The target is a bacterial universal stress protein.

Target sequence: MIKTILIPTDGSAYSRYAVEYAVDLCAALKADLVLVSVVDVRFDMYDVYSEFHSPVRIEEVIREQMSKALDKQAAEIQGREIKVRKILKVGDVINEILTVVKEEGIDLIVIGTHGRKGVSRFLLGSTTEKLVRSAPCPVLTVRPPEEK

Starting nanobody, numbered sequentially along the chain: QVQLVESGGGPVEAGGSLRLSCAASGRTEDVDIMAWFRQAPGKEREFLSVLFWDVDKASIADSVKGRFTMSRDPAKITVYLQMNGLKPEDTAVYYCAAREFNGGSGLGRRSGYDDWGQGTQVTVSS

Predicted complex (target, then binder):
């Protein structure tokens, strides 16, 4: 029934608990994993210029950085006997994730409940809430492990 | 947590140059992006530059374009701000900041960065 699982990731160490859960679940279910990262280049980039890189050039740099982060994360899981695909999108986080769900036939989304550094009130908590409301497939939320 | 220590500030004559350094220590494996900001008395903290570590690319704010450049030393997790053609208006406390990469949101804002140095004073006399 569940053949393909999507896990949105920003490639950071902070997101690893949810990625590891998704990997374990894929191994148990014999499902394929799709790692998705979305580069959300907002208008607040108008505060950022360099030796006169246009907004298009800073977006390219950010995309390149995200691609390298995604490659590292995928490489960390290569030995886990599951098929892993990497997808990088540029755009609105929610819309791009939902597009991938549709295009790749995703059966389940796995996503963490906490954002970067565990500050859920400002970051990924909002994304998780929106995905739960909008996704055309089940969404499994993962809490971070308890700290001692 | 990442500790950031700025150095290289001080008094300088108008038209002069300074090179600021910011050394990172602690859990530096999570440092993907480093930035420079400054804050003049009574003003909001102003974004100056950002460096994306893994791709070794920097972006500089328009207000200091052509005068300031940002670079890194990969051997020591250190970034630099080379400031040329200094003006009295450049007098401020200069801050180094760092964060993980999780997309481009907030790169030009104080709230987009997790770790900050204590700052180094630059005073440009006329």
């Amino acid at each position: 029934m569940i053949k393909t699982i999507l896990i949105p990731t920003d490639g950071s160490a902070y997101s690893r608990y949810a990625v590891e859960y998704a990997v374990d679940l894929c191994a148990a279910l014999k499902a394929d994993l799709v790692l998705v990262s979305v580069v959300d280049v907002r208008f607040d980039m108008y505060d950022v210029y360099s030796e006169f890189h246009s907004p298009v050039r800073i977006e390219e740099v950010i995309r390149e950085q995200m691609s390298k982060a995604l490659d590292k994360q995928a490489a960390e899981i290569q030995g886990r006997e599951i098929k892993v695909r990497k997808i990088l999108k540029v755009g609105d986080v929610i819309n791009e994730i939902l597009t991938v769900v549709k295009e790749e036939g995703i059966d389940l989304i796995v996503i963490g409940t906490h954002g970067r550094k565990g500050v859920s009130r400002f970051l990924l908590g909002s994304t998780t809430e929106k995905l739960v409301r909008s996704a055309p497939c089940p969404v499994l939320t993962v809490r971070p492990p308890e700290e001692k | 947590q990442v500790q950031l220590v700025e150095s290289g500030g001080g008094p300088v004559e108008a038209g002069g140059s300074l090179r600021l350094s910011c050394a990172a220590s602690g859990r530096t494996e999570d440092v993907d992006i480093m930035a420079w900001f400054r804050q003049a008395p009574g003003k909001e903290r102003e974004f100056l530059s950002v460096l994306f570590w893994d791709v070794d690319k920097a972006s500089i704010a328009d207000s200091v374009k052509g005068r300031f450049t940002m670079s890194r030393d990969p051997a020591k997790i250190t970034v630099y701000l080379q400031m040329n053609g200094l003006k009295p208006e450049d007098t401020a406390v200069y801050y180094c900041a760092a964060r993980e990469f999780n997309g481009g949101s907030g790169l030009g804002r104080r709230s987009g960065y997790d770790d900050w140095g204590q700052g180094t004073q630059v005073t440009v006399s006329s």

All structures and binding changes here are computed by a model that judges predicted interfaces; none is measured.

The first variant, D54I/S59M, is predicted to strengthen binding greatly. In the binder's CDR2, Asp54 hydrogen-bonds to the target's Gln65 and Lys68 and forms a salt bridge with Lys72, whereas Ile54 simply rests against Gln65 and Lys68. Ser59 only grazes target Ile58, but the longer Met59 reaches both Ile58 and target Phe52. Added nonpolar contact probably helps, though the pose shifts and either mutation could be responsible. Both enter the baseline.

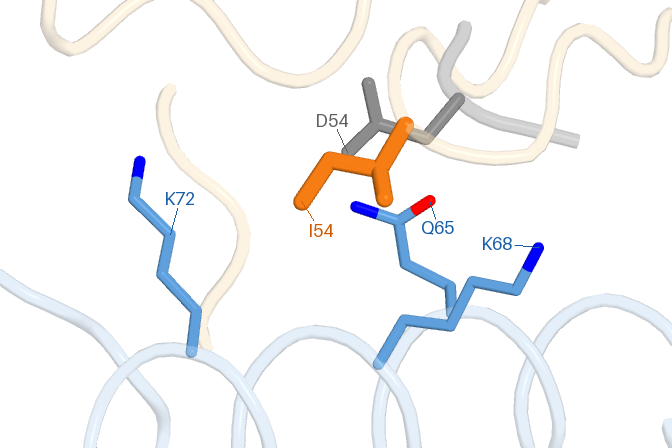
D54I beside target Gln65, Lys68 and Lys72, with the old side chain gray, the new one orange and target residues blue. These views use one predicted model apiece and draw its polar contacts as dashes; a bond that most other predictions lack is treated as absent in the text.

F52L is predicted to destabilize the complex severely. The binder's own Phe52, in CDR2, lies across Ile58, Val61, Ile62 and Gln65 of a target helix. With leucine, the model finds no reliable docking, suggesting that this patch needs the broad aromatic ring and that hydrophobicity alone is insufficient.

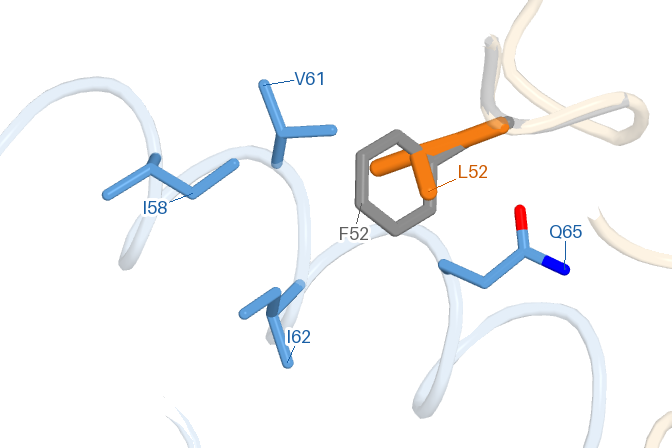
F52L laid onto the earlier pose, with target Ile58, Val61, Ile62 and Gln65.

F52P/K57S/A58S also ranks far lower and has no dependable pose. Besides the ring, it removes binder Lys57, which lies on target Val61 and pairs with Glu64. Binder Ala58 has no stable contact to lose. Replacing Phe52 may be enough to explain the loss.

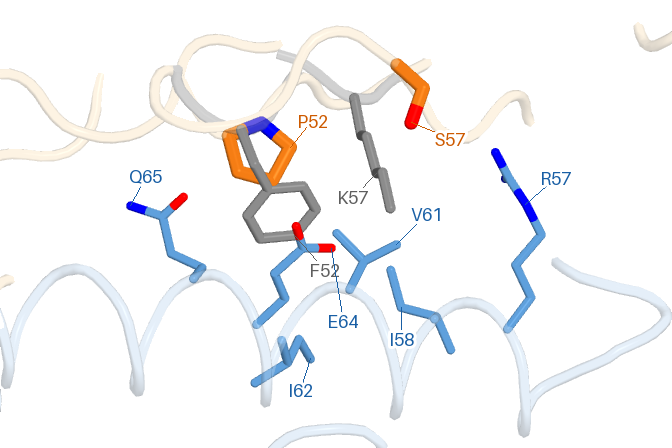
F52P and K57S laid onto the earlier pose, with target Ile58, Val61, Ile62, Glu64 and Gln65.

G104I/G106K, in CDR3, is a predicted loss. Ile104 gains contact with target Asp44, but Lys106 merely brushes Asp44 and Asp47, losing the backbone hydrogen bond from Gly106 to Asp47. Binder Phe52 also slips off target Ile58. The loop may need glycine's flexibility more than a positive charge near these acids.

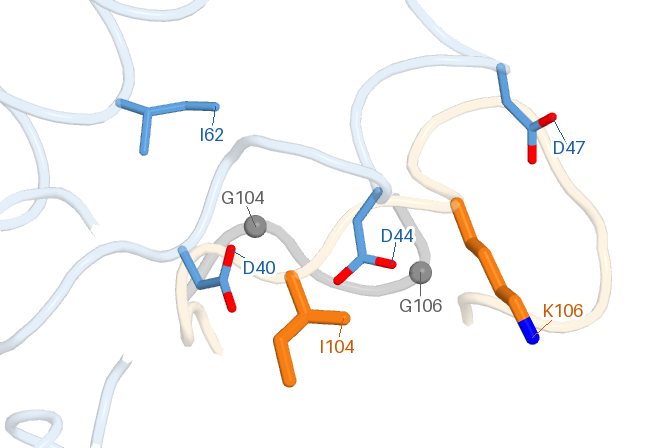
G104I and G106K near target Asp44, Asp47 and Ile62.

V55P/D114T is predicted to weaken binding sharply, leaving the pose uncertain. In the baseline, binder Val55 sits against target Glu64 and Gln65, while Asp114 in CDR3 hardly reaches Lys117. Proline could distort CDR2 next to its main contacts, but the two mutations are not separated.

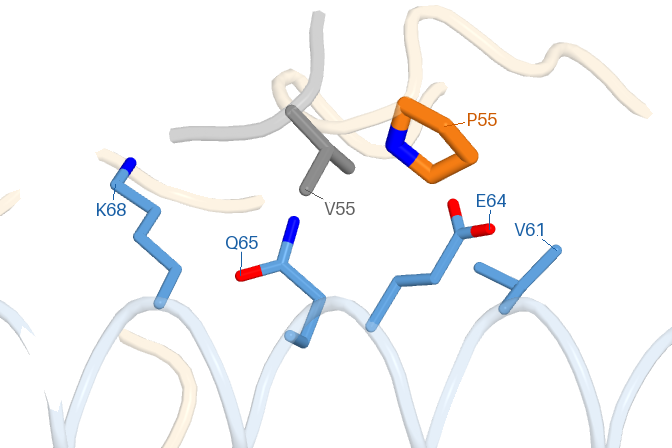
V55P near target Val61, Glu64, Gln65 and Lys68.

With F52I/I54K/G106T, the design ranks much lower and again lacks a trustworthy pose. Binder Phe52 is gone, a positive charge replaces the isoleucine beside target Lys68, and threonine may restrict the backbone that bonds to target Asp47. Any of these could contribute.

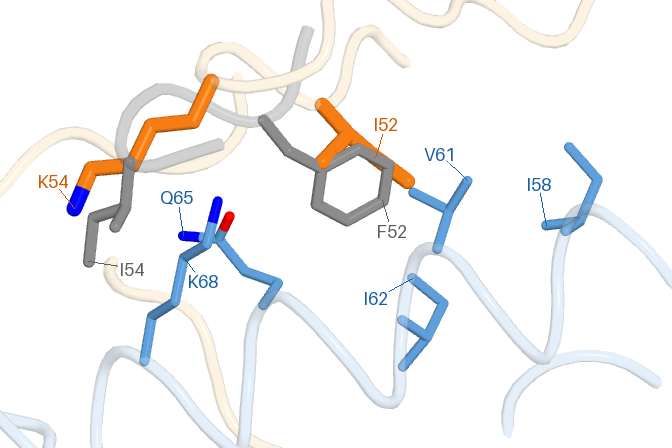
F52I and I54K with target Ile58, Val61, Ile62, Gln65 and Lys68.

F52L/A58E/N102H brings a large predicted loss, with no settled docking. Binder Ala58 has no regular partner, and Asn102 of CDR3 touches target Asp10 in the starting design. Since F52L alone has the same effect, we learn only that the other mutations do not rescue it.

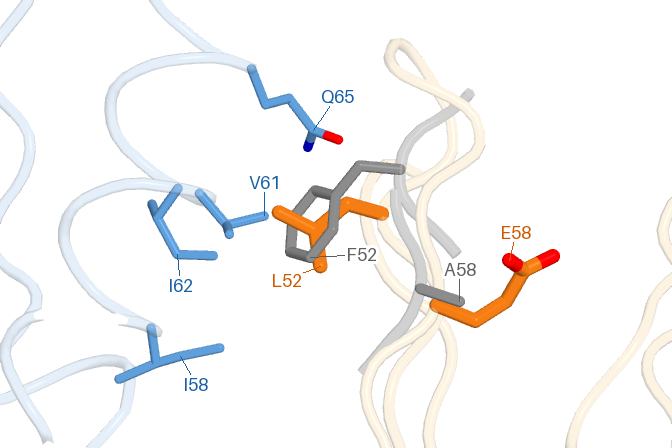
F52L and A58E with target Ile58, Val61, Ile62 and Gln65.

G108V is predicted to stabilize the complex substantially. Gly108 in CDR3 offers only a backbone hydrogen bond to target Asp47. Valine keeps it and adds a side chain nestled against the target's Asp47, Val48, Glu51 and Phe52, apparently filling unused space. In CDR1, Asp30 picks up target Ser12 and Ala13 as binder Glu100 leaves them, and Asp32 bonds to target Gln65. Val108 joins the baseline.

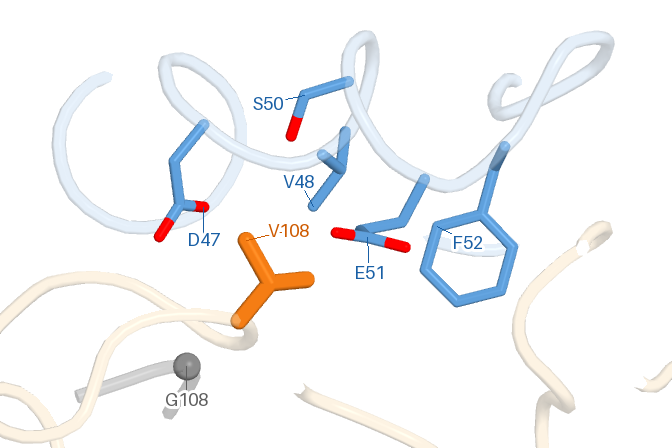
G108V among target Asp47, Val48, Ser50, Glu51 and Phe52.

D32N/I54D/V108G ranks lower. Gly108 gives up the valine's packing and barely reaches target Asp47 and Val48. Asp54 hydrogen-bonds to target Gln65 but loses isoleucine's contact with Lys68 and Ala69, and Asn32 lacks the bonds Asp32 makes to Gln65. Undoing G108V is a likely cause, so this says little about Asn32 itself.

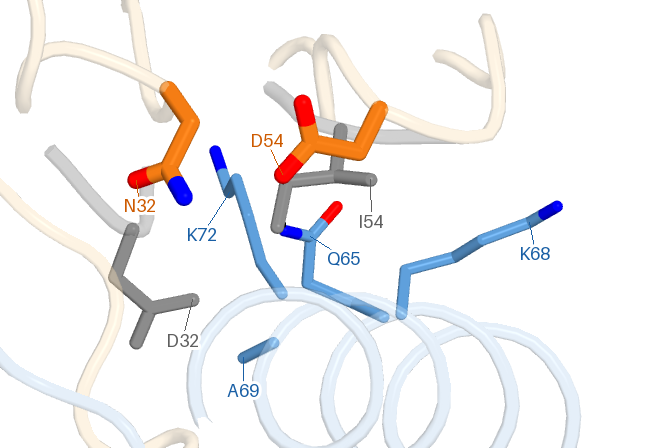
I54D and D32N with target Gln65, Lys68, Ala69 and Lys72.

R99Y is predicted to weaken binding markedly. Arg99 in CDR3 forms a salt bridge with target Asp44, and neutral tyrosine finds no lasting partner. The pose shifts, breaking the binder's contacts from Asp32 to target Gln65 and from Met59 to target Val61. The charge pair may help hold the nanobody in register.

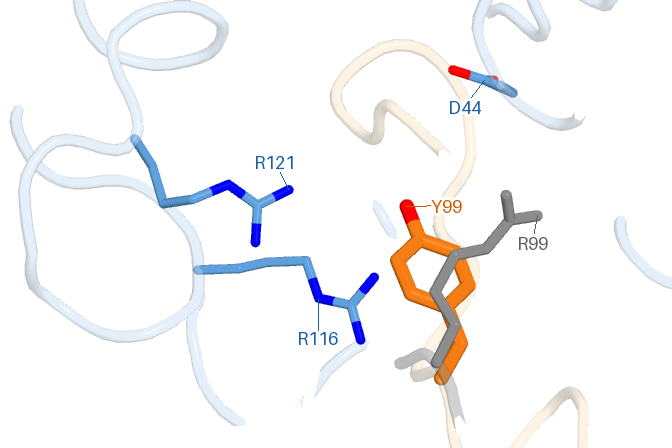
R99Y near target Asp44, Arg116 and Arg121.

For R99S/G103T/G106A, the result is a predicted loss. The salt bridge to target Asp44 disappears again, as does the backbone bond that Gly106 now makes with target Phe43. Thr103 gains contact with target Ile62, and binder Ser105 bonds to Asp44, but these seem insufficient compensation.

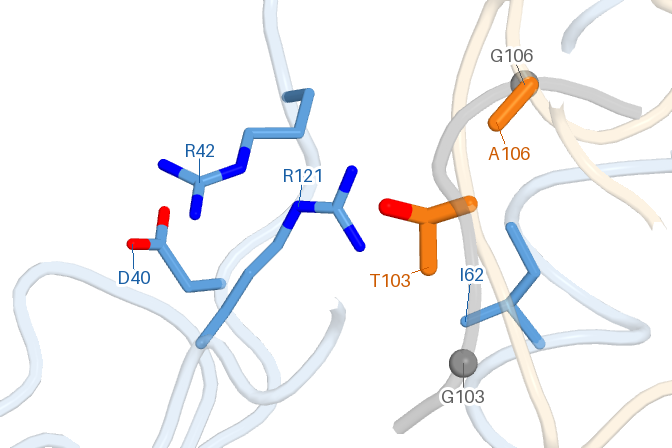
G103T and G106A near target Asp40, Arg42, Ile62 and Arg121, with the old binder laid onto the new pose.

D30S/L107P is predicted to destabilize the complex. Ser30 trades the aspartate's hold on target Ser12 and Ala13 for contact with Tyr14. Leu107 in CDR3 lies against target Asp44 and Val48 and makes a backbone bond to Asp47; proline, which has no amide hydrogen to donate, keeps none of this. The pose shifts, and either mutation may contribute.

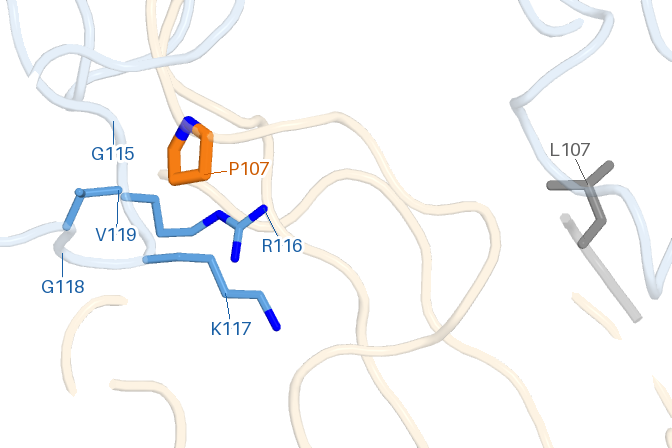
L107P with target Gly115 through Val119, the old binder laid onto the new pose.

R27S/F52M/F101V ranks far below the baseline, and the model cannot place it reliably. Arg27 in CDR1 only skims target Ala13, so the two lost rings are likelier causes. Binder Phe52 covers target Val61, Ile62 and Gln65, while Phe101 in CDR3 covers Gln65, Met66 and Ala69 of the same helix.

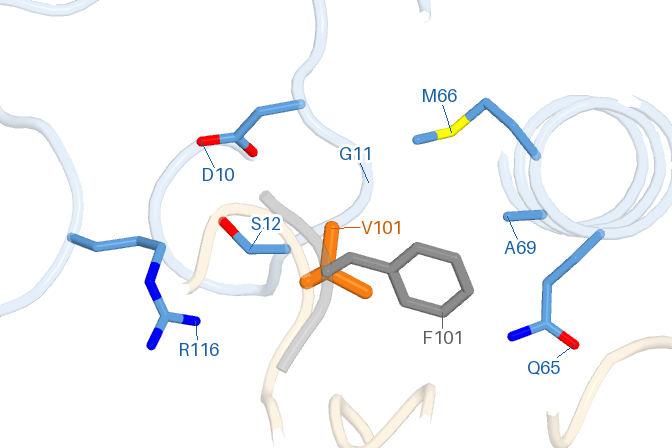
F101V laid onto the earlier pose, with target Asp10, Gln65, Met66, Ala69 and Arg116.

D32N/S105L/S111A yields a predicted gain. Ser105 touches target Phe43, whereas Leu105 settles on Val119 and Leu123, a natural match for its greasy side chain. Ala111 just reaches target Gly118 and Val119, where serine has no steady contact, and Asn32 keeps only the backbone bond to target Gln65. The pose shifts, bringing binder Glu100 to target Tyr14 and Phe101 to Asp10. Leucine is a plausible source of the gain, though it is not tested alone. All three mutations carry forward.

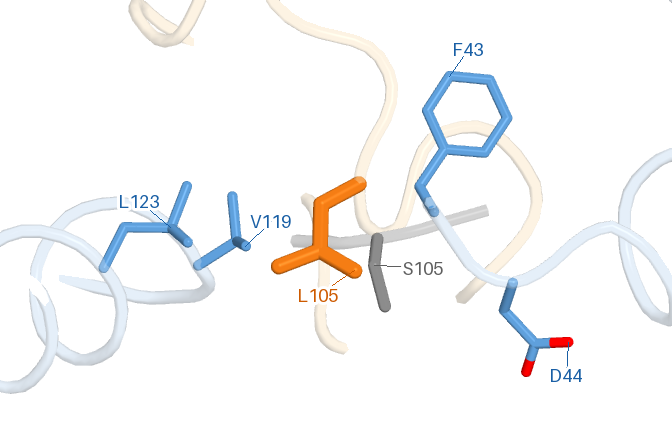
S105L with target Phe43, Asp44, Val119 and Leu123.

I54D by itself is predicted to weaken binding. Aspartate restores the side-chain hydrogen bond to target Gln65 and the salt bridge with Lys72, but loses Ala69. As the pose shifts, binder Asn32 and Val55 lose their backbone bonds to Gln65. Isoleucine is therefore favored here, perhaps because an exposed salt bridge is worth less than close nonpolar packing.

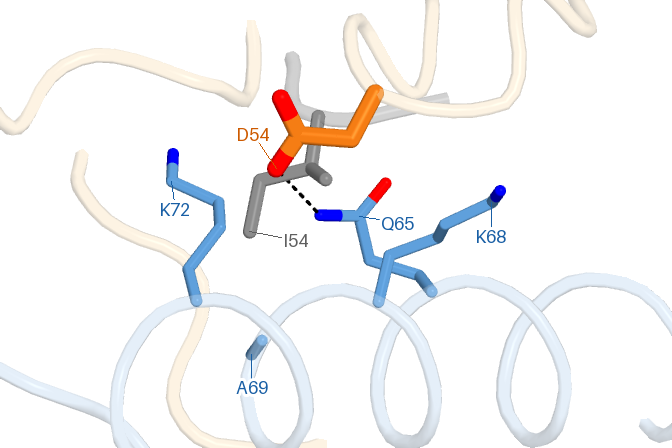
I54D beside target Gln65, Lys68, Ala69 and Lys72.

R27T/G104R/G112S ranks much lower. Binder position 27 has no steady contact either way, Arg104 only brushes target Asp44, and Ser112 loses glycine's faint touch on Val119. These small changes do not explain so large a drop. Replacing the glycines may reshape CDR3, since Phe101 moves from target Asp10, Val119 and Leu123 to Ile62, Gln65 and Met66.

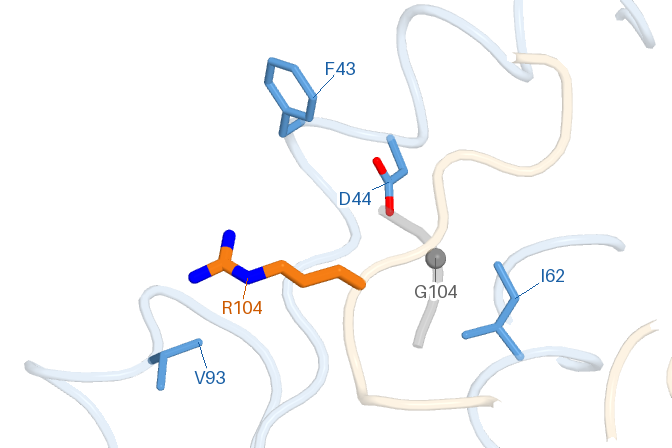
G104R near target Phe43, Asp44, Ile62 and Val93.

A111W is predicted to destabilize the complex. Alanine sits at the edge of target Gly118 and Val119, while tryptophan leans on Tyr46. The pose shifts, and the binder's framework Asp62 loses the target's Glu51, Phe52 and His53. The bulky ring seems to win a local contact at the expense of the overall fit.

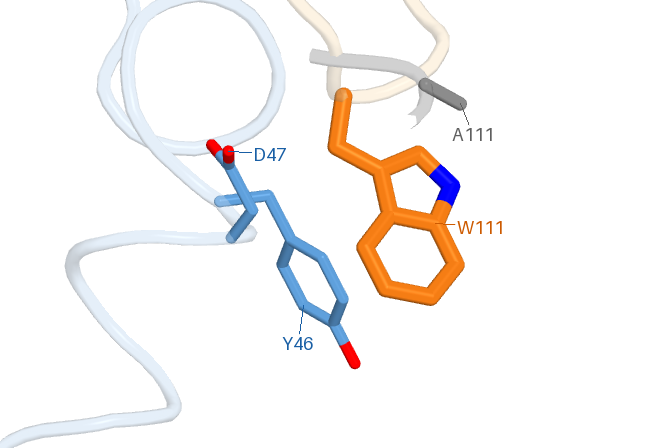
A111W near target Tyr46 and Asp47, with the old binder laid onto the new pose.

F52D/F101Y is a heavy predicted loss, with no credible pose. Aspartate puts a charge where binder Phe52 covers target Val61 and Ile62, and tyrosine adds a hydroxyl to the ring that meets target Asp10, Val119 and Leu123. Given the other results at position 52, tyrosine's own effect cannot be judged.

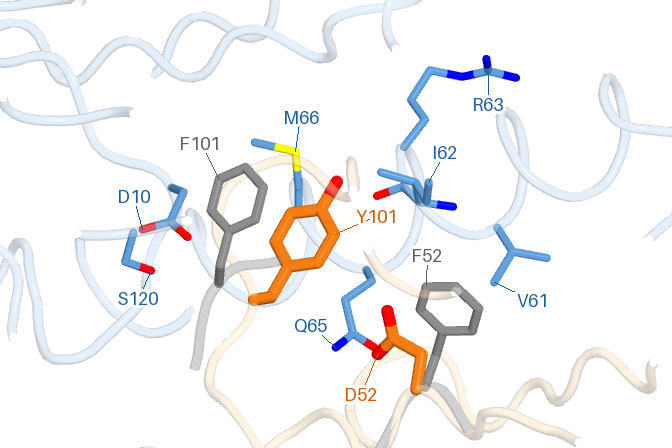
F101Y and F52D laid onto the earlier pose, with target Asp10, Val61, Ile62, Gln65 and Met66.

The best design is thus D32N/D54I/S59M/S105L/G108V/S111A, which ranks far above the start and has a confidently predicted interface.

Final sequence: QVQLVESGGGPVEAGGSLRLSCAASGRTEDVNIMAWFRQAPGKEREFLSVLFWIVDKAMIADSVKGRFTMSRDPAKITVYLQMNGLKPEDTAVYYCAAREFNGGLGLVRRAGYDDWGQGTQVTVSS

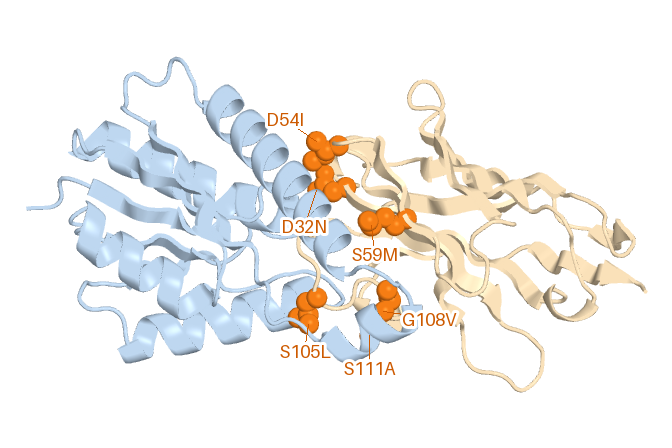
The final complex, with the target pale blue, the binder pale orange and side chains that differ from the start as orange spheres.

The predictions favor a binder that covers the target helix from Ile58 to Ala69 with largely nonpolar CDR2 side chains. Binder Phe52 is central: every variant replacing it loses a reliable pose, although only leucine is tried alone. Around it, isoleucine beats aspartate at 54, Val55 and Met59 extend the packing, and Lys57 pairs with target Glu64.

In CDR3, the model prefers valine to glycine at 108, against target Asp47 and Glu51, and the best design sets Phe101 and Leu105 on target Val119 and Leu123. Charged binder residues complete the interface, with Asp30, Arg109 and Asp115 meeting target Arg16, Asp47 and Lys117, respectively. Arg99 appears worth keeping, though its salt bridge is seen in an earlier pose. The predictions argue against tryptophan at 111 and, less firmly because these changes come in combinations, against prolines in the contacting loops or replacing the glycines at 103, 104, 106 and 112.